# Editing a nanobody at the surface of bacterial HPr

The starting design is a 123-residue nanobody (VHH) modelled against HPr, a bacterial phosphocarrier protein.

Target sequence: MKSFDYVMTAPEGIHSRPAGALVKKAQEFESEILVSFGGKSANARKLFALMKLGVKRGDTVSVTAEGADEELASSAMADFLASHF

Starting nanobody: QVQLQESGGGLVQAGGSLRLSCAASERTIGLYDVGWFRQAPGREREFLAQIWKTGLVRYYAESVKDRTTISRDNAKNTVYLEMNNLNADDTGIYFCAAMGIRSGLRPEYYDYWGQGTQVTVSS

Here is the predicted structure of the unmutated complex.
Amino acid sequence: MKSFDYVMTAPEGIHSRPAGALVKKAQEFESEILVSFGGKSANARKLFALMKLGVKRGDTVSVTAEGADEELASSAMADFLASHF
Amino acid sequence: QVQLQESGGGLVQAGGSLRLSCAASERTIGLYDVGWFRQAPGREREFLAQIWKTGLVRYYAESVKDRTTISRDNAKNTVYLEMNNLNADDTGIYFCAAMGIRSGLRPEYYDYWGQGTQVTVSS
């Protein structure tokens, strides 16, 4: 299992269109990827679960990846979040 | 070549907390992704945490993530490691390290290392 925290910079947080891009990115990997905020967790492949987290600009989310490709998944998700959120 | 210096080590009681600082020569800490490692006697260096130079991404080792915080204040030329609820297994030498060109969490990806600061946890 690999994990990291990320500080959201996107003005609208994890909202409809950006959430869809995040889902597509998570689908590139075999690992189970979870995004956690405020005591809730969402599978990164589940669009509505991600949106229901209620993450806004300035919030810190925790991301975990567990699976055969967890190192690649964790690294790619961190880069993706930093580039898009 | 950057030179790193750790501070804040010493004797801590079990259940207590530590706060370590890592500073860079010529006030250059802000140029680097910085990691913290520790080494207990007879063991290999263990990854604890890493923070990107932007401060936006922070990695933690699973064994310590629940009680560990890495942070940075580039204006003060410092990266911090805070760890709570210490126990005897946390005794060791704590190192900060800065990444050069490579990226990753393993020790071989870090080009510049501090001398280390001893942390000893007593019961």

Numbering runs sequentially along each chain rather than following an antibody scheme. All structures here are computed, and the binding outcomes are judged from those models, not measured.

The nanobody meets HPr through its CDR2 loop. Binder Leu56 and Arg58 form backbone hydrogen bonds with Val7 and Asp5 of a target strand. Leu56 also packs against target Tyr6, Val7 and Thr9, Val57 against target Phe4, Tyr6 and Ala78, and Tyr59 against target Phe4. Binder Trp52 rests on a target helix at Ala78, Asp79 and Ala82.

Each variant edits the baseline, meaning the best nanobody so far, and is compared with it.

## CDR2 along the target strand

The first variant combines L56F, V57P and Y59A, replacing binder residues that cover the target strand from Phe4 to Thr9. It seems from the prediction to bind far less strongly than the baseline. No reliable pose emerges. Proline restricts the backbone and alanine removes a ring, so either could disrupt the fit, as could the bulkier phenylalanine.

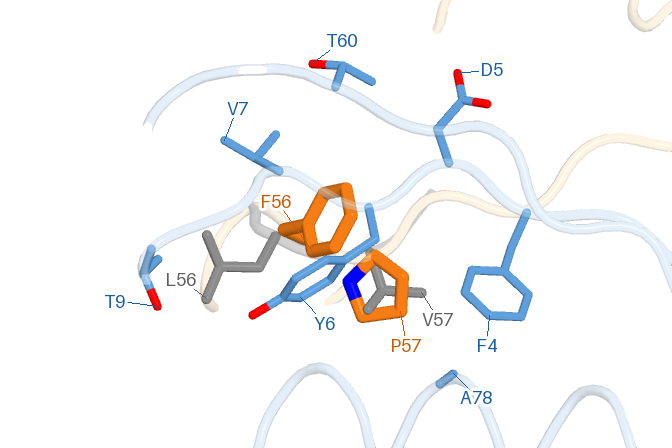
V57P and L56F, overlaid on the baseline pose near target Phe4, Tyr6 and Val7, with old side chains gray, new ones orange and target residues blue. Here and below, any dashes link polar atoms that lie close in one sampled model; the text follows the consensus of the predictions, so the two can differ.

Next, L56F is paired with Y59G, changing the leucine on target Tyr6 and the tyrosine on target Phe4. The predicted result is a large loss in affinity. The nanobody cannot be placed confidently even with Val57 intact. Glycine has no side chain to lay against target Phe4, which may contribute.

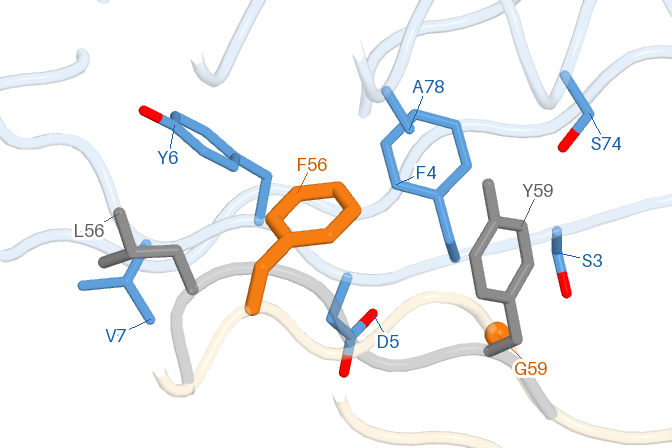
L56F and Y59G, overlaid on the baseline pose near target Phe4, Tyr6 and Val7.

V57K and R58V alter the valine on target Phe4, Tyr6 and Ala78 and the arginine whose backbone pairs with target Asp5. Introduced together, they give a severely compromised predicted affinity. The pose is uncertain. A plausible cost is putting lysine's charge among largely nonpolar groups, where it would have to give up water.

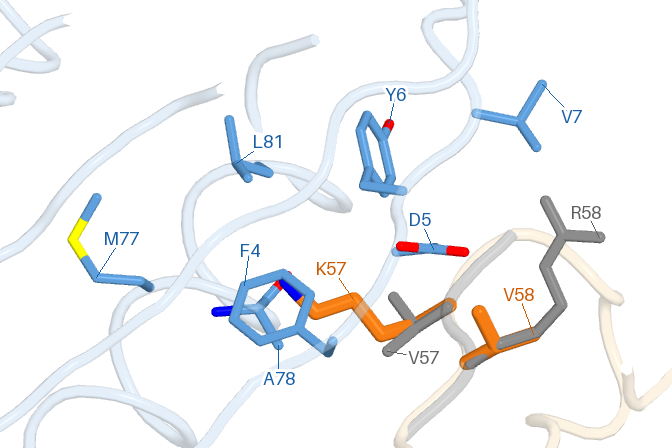
V57K and R58V, overlaid on the baseline pose near target Phe4, Asp5, Tyr6 and Ala78.

R58E reverses the charge beside target Asp5, while Y59F removes the hydroxyl from the ring on target Phe4. Predicted binding worsens sharply, with no dependable pose. Glutamate might repel the target aspartate, although the missing hydroxyl could matter too.

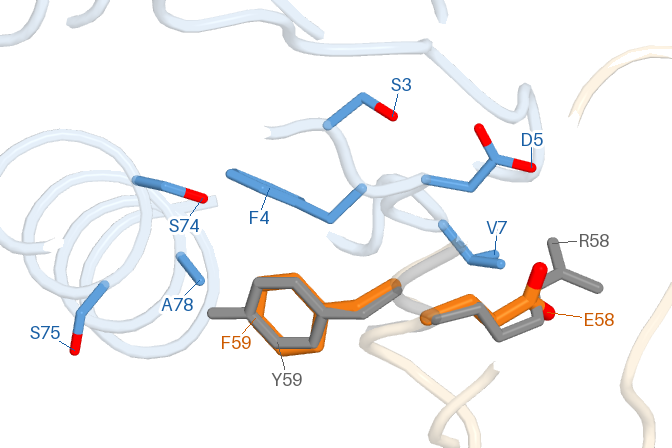
Y59F and R58E, overlaid on the baseline pose near target Phe4 and Asp5.

## The CDR2 turn and its surroundings

G55L adds a side chain where glycine only grazes target Val7, and L56Y puts a ring in place of the leucine on target Tyr6, Val7 and Thr9. With these edits, computed affinity falls steeply. The model offers no trustworthy arrangement. Glycine permits backbone angles that strain other residues, so replacing it may distort the loop.

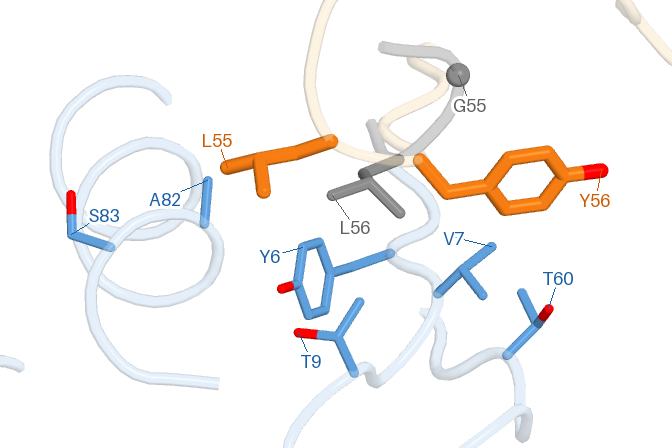
L56Y and G55L, overlaid on the baseline pose near target Tyr6, Val7 and Thr9.

L56K, V57K and R58N replace both residues on target Tyr6 and the one bonded to target Asp5. In terms of predicted binding, they make the nanobody far inferior to the baseline. Its placement is unresolved. The lysines turn a hydrophobic patch into a charged one, probably a poor match for the target's aromatic rings.

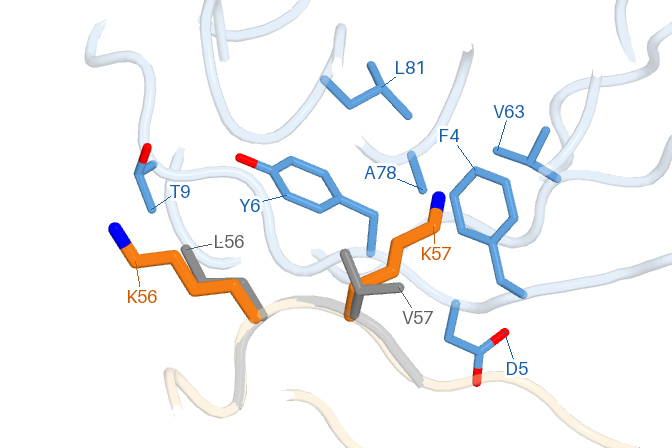
L56K and V57K, overlaid on the baseline pose near target Phe4, Tyr6 and Ala78.

L56M and Y59K put flexible chains where leucine meets target Tyr6 and tyrosine meets target Phe4. This variant seems, in the model, to bind much more weakly than the baseline. No convincing pose remains. Methionine lacks leucine's branch and lysine lacks a flat ring, so neither may reproduce the original packing.

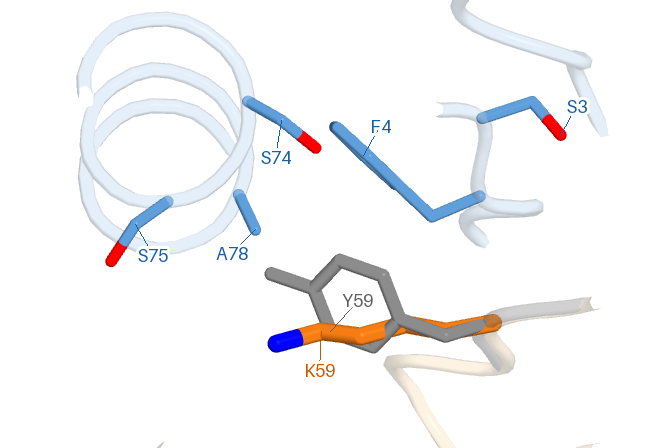
Y59K, overlaid on the baseline pose near target Ser3, Phe4 and Ala78.

V57I enlarges the valine on target Phe4, Tyr6 and Ala78 by one carbon, and R58K keeps a positive charge beside target Asp5. Assessed against the target, the pair brings a large loss in predicted affinity. The pose is again doubtful. Position 57 may have little spare room, though the lysine could also be responsible.

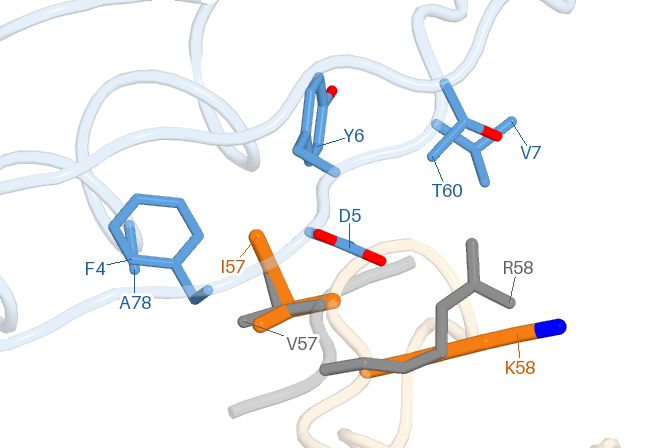
V57I and R58K near target Phe4, Asp5, Tyr6 and Ala78.

T54D adds a negative charge in CDR2 and I101K a positive one in CDR3, replacing residues that make no steady contact with the target. Together they give an improved predicted affinity, and both are carried into the baseline. Neither new residue touches the target consistently, so contacts do not explain the gain. An effect on loop shape or overall electrostatics is possible, and neither edit can be credited alone.

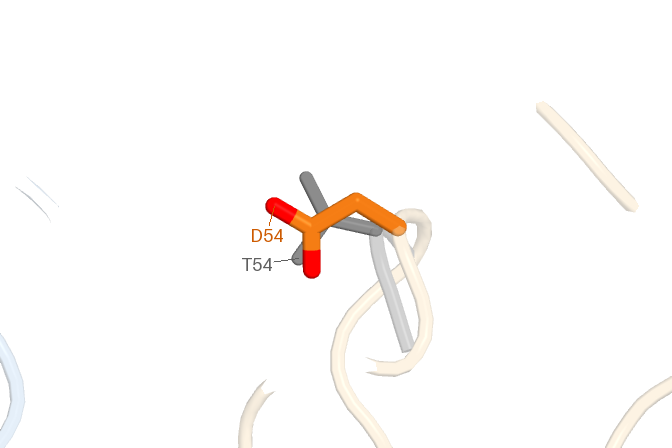
T54D, with no target residue close enough to be drawn.

## The side chains around target Tyr6

On the baseline containing Asp54 and Lys101, L56T, V57I and R58K change the stretch lying along target Asp5, Tyr6 and Val7. Binding is predicted to worsen greatly, and no clear pose is found. Threonine offers less nonpolar surface than leucine, but V57I and R58K have already fared badly without it.

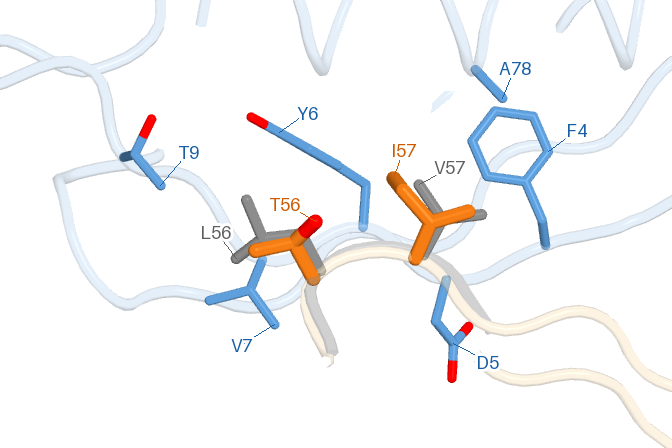
V57I and L56T, overlaid on the baseline pose near target Phe4, Tyr6 and Val7.

L56H, again with V57I and R58K, brings a polar ring to the leucine's site on target Tyr6, Val7 and Thr9. Modified this way, the nanobody's modelled affinity drops far below the baseline's. Its position is uncertain. Histidine does not rescue the accompanying pair, and its own effect cannot be separated from theirs.

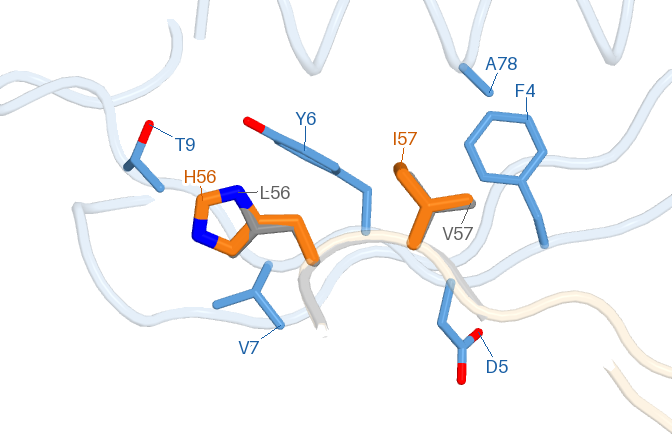
V57I and L56H, overlaid on the baseline pose near target Tyr6, Val7 and Thr9.

L56M and V57I keep both residues on target Tyr6 hydrophobic and leave binder Arg58 in place. For target binding, the prediction puts this variant well below the baseline. There is no reliable pose, which suggests that hydrophobicity alone is insufficient here and that shape also counts.

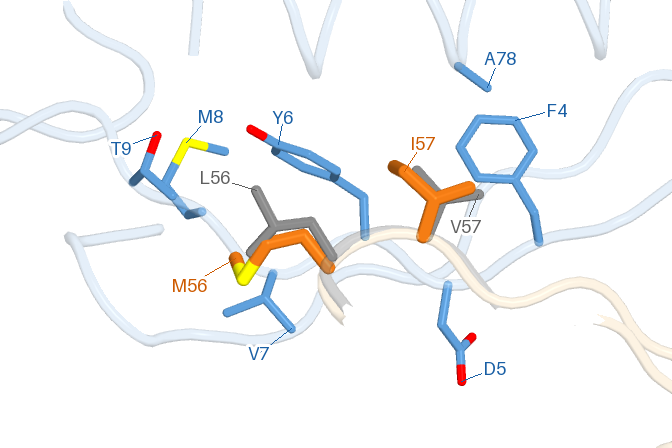
L56M and V57I, overlaid on the baseline pose near target Phe4, Tyr6 and Ala78.

L56I shifts the branch of the side chain on target Tyr6, Val7 and Thr9, while Y59F trims the tyrosine on target Phe4. The variant seems to bind far less strongly, according to the prediction. It cannot be placed with confidence. Branching nearer the backbone might disturb the pairing with target Val7, or the tyrosine hydroxyl may have a role that the contacts do not reveal.

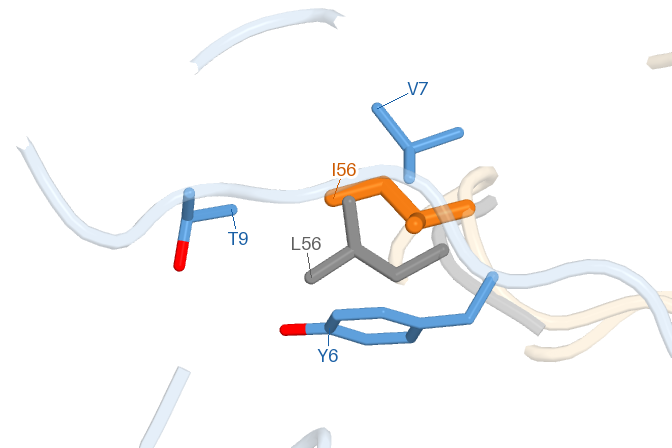
L56I, overlaid on the baseline pose near target Tyr6, Val7 and Thr9.

## CDR2 and CDR3 beside the strand and helix

G55V, L56I and V57M change the glycine skimming target Val7 and both residues on target Tyr6. The computed verdict is a large loss in affinity, without a credible pose. Adjacent residues that branch close to the backbone may restrict the loop, while methionine may overfill valine's space.

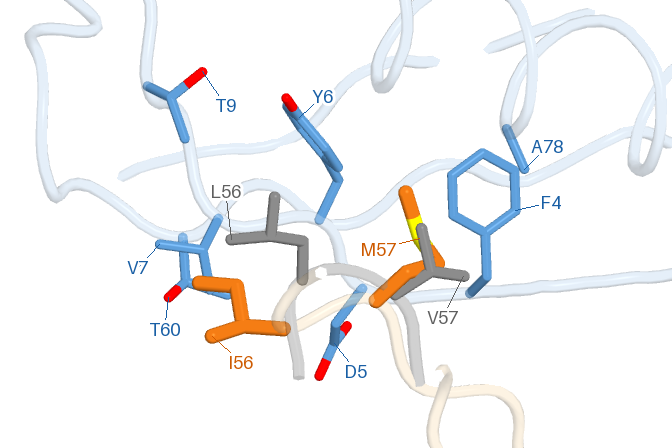
V57M and L56I, overlaid on the baseline pose near target Phe4, Tyr6 and Val7.

R58L replaces the arginine whose backbone bonds to target Asp5, and G100A and S103G alter CDR3 residues with no steady target contact. Introduced into the nanobody, they improve its predicted affinity, and all three join the baseline. Leu58 keeps the backbone hydrogen bond and now also packs against target Asp5, while Ala100 and Gly103 make no lasting contact. A positive charge is evidently not required opposite this aspartate. The added packing is a plausible reason for the gain, but the CDR3 edits could contribute indirectly.

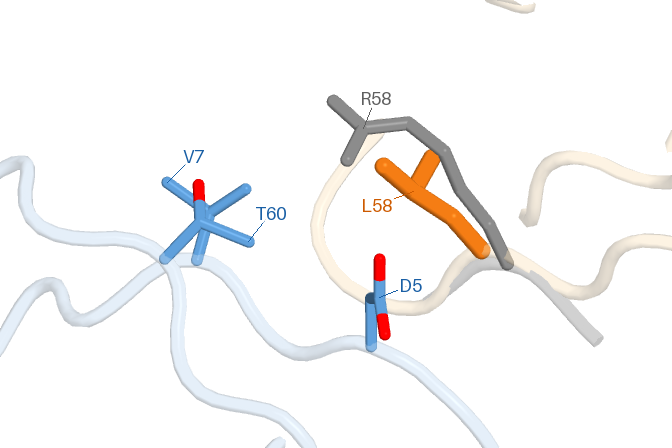
R58L near target Asp5, Val7 and Thr60.

L56W and L58M replace the leucine on target Tyr6, Val7 and Thr9 and the leucine now on target Asp5. Expected binding worsens substantially. No well-defined pose survives. Tryptophan may be unable to match leucine's fit, and methionine may pack less well against the target aspartate.

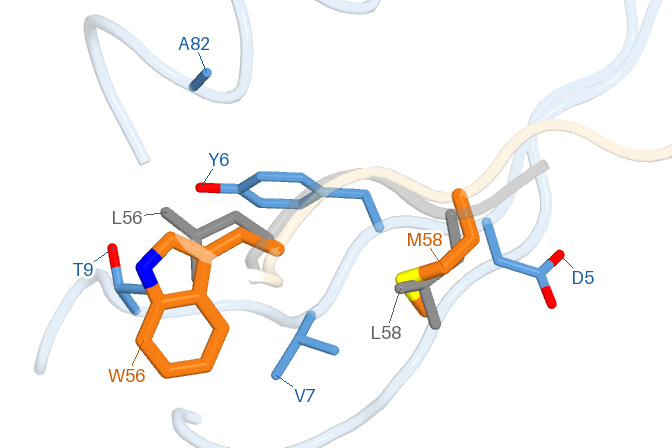
L56W and L58M near target Asp5, Tyr6, Val7 and Thr9.

L58K returns a positive charge to the position packed against target Asp5. It comes with G103S and Y110F, at CDR3 positions that lack steady target contact. Through these edits, predicted affinity falls a long way. Lys58 retains the backbone hydrogen bond but loses the packing on target Asp5, and binder Trp52 loses its contact with target Asp79. This fits the idea that packing at position 58 matters more than charge, although the CDR3 edits may share the blame.

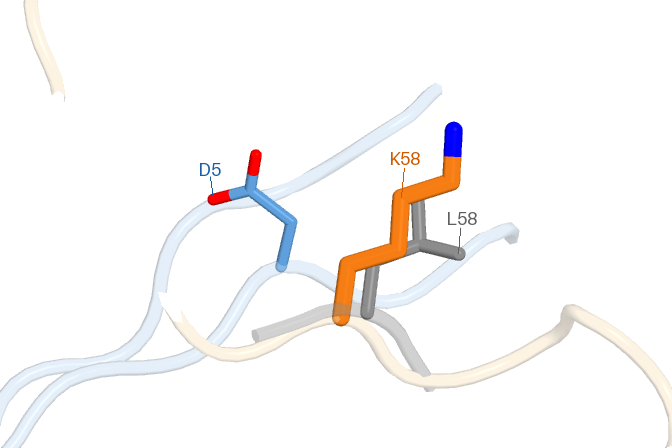
L58K beside target Asp5.

Y59I replaces the ring on target Phe4 with a branched chain, and R102Q neutralizes a CDR3 arginine that only brushes target Asp79. The pair presumably leaves the nanobody far inferior to the baseline in modelled binding. The pose becomes unreliable. Losing the tyrosine's fit is a likely cost, and a weak attraction to target Asp79 may be lost too.

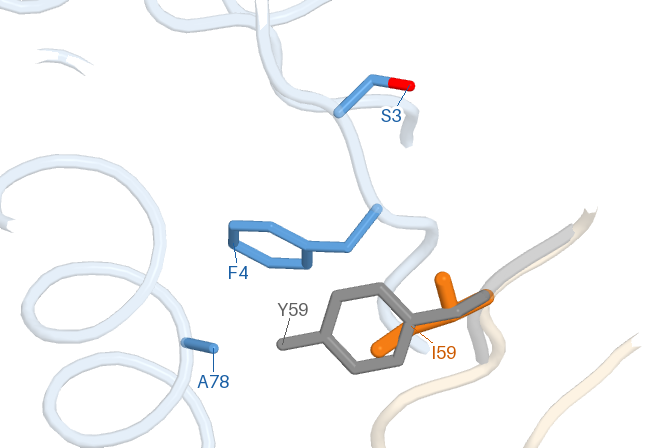
Y59I, overlaid on the baseline pose near target Ser3, Phe4 and Ala78.

G55S, L58K and Y59H put polar side chains at the positions that graze target Val7, pack on target Asp5 and rest on target Phe4. This variant seems, by prediction, to bind much less strongly than the baseline. No confident placement is found. Histidine's smaller ring may be a poor substitute for tyrosine, and the other edits give up glycine's flexibility and leucine's nonpolar surface.

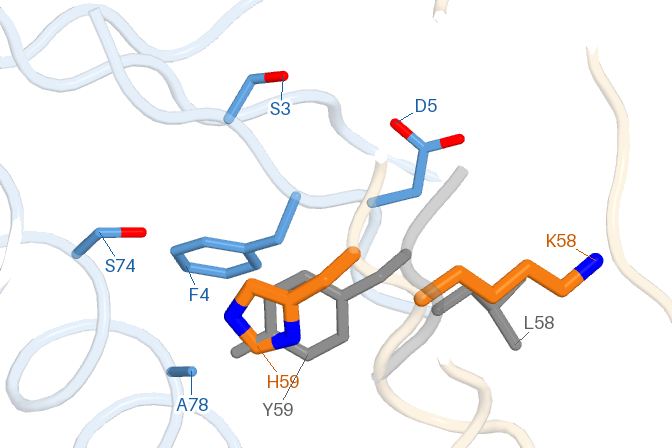
Y59H and L58K, overlaid on the baseline pose near target Phe4 and Asp5.

## What the HPr surface favors

The best design overall carries T54D, R58L, G100A, I101K and S103G. It is predicted to bind far better than the starting nanobody, although confidence in its modelled interface is only moderate.

Final nanobody: QVQLQESGGGLVQAGGSLRLSCAASERTIGLYDVGWFRQAPGREREFLAQIWKDGLVLYYAESVKDRTTISRDNAKNTVYLEMNNLNADDTGIYFCAAMAKRGGLRPEYYDYWGQGTQVTVSS

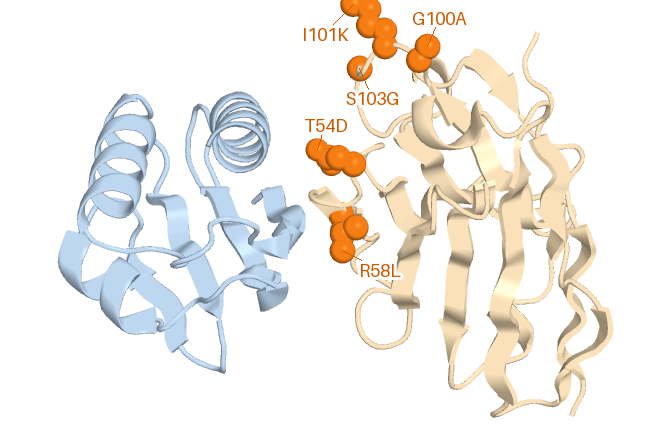
The final complex, with the target pale blue, the binder pale orange and side chains that differ from the start shown as orange spheres.

The predictions favor a CDR2 whose backbone pairs with target Asp5 and Val7 and whose side chains fit closely around that strand. They favor binder Leu56 on target Tyr6, Val7 and Thr9, the compact Val57 on target Phe4, Tyr6 and Ala78, and the aromatic Tyr59 on target Phe4. Binder Trp52, never edited, supplies a broad ring against the target helix.

At binder position 58, the models favor leucine, which adds packing on target Asp5 while preserving the backbone bond. The other retained edits lie outside the steady contacts, making the neighbouring parts of CDR2 and CDR3 reasonable places to explore.

The predictions argue against replacing binder Gly55, Leu56, Val57 or Tyr59, even conservatively, and against lysine at position 58. Every variant with such an edit fares much worse, though each also contains other edits, so no single substitution is proved responsible. On this evidence, the models favor keeping the shapes of the central side chains and avoiding new charge or bulk against target Phe4 and Tyr6.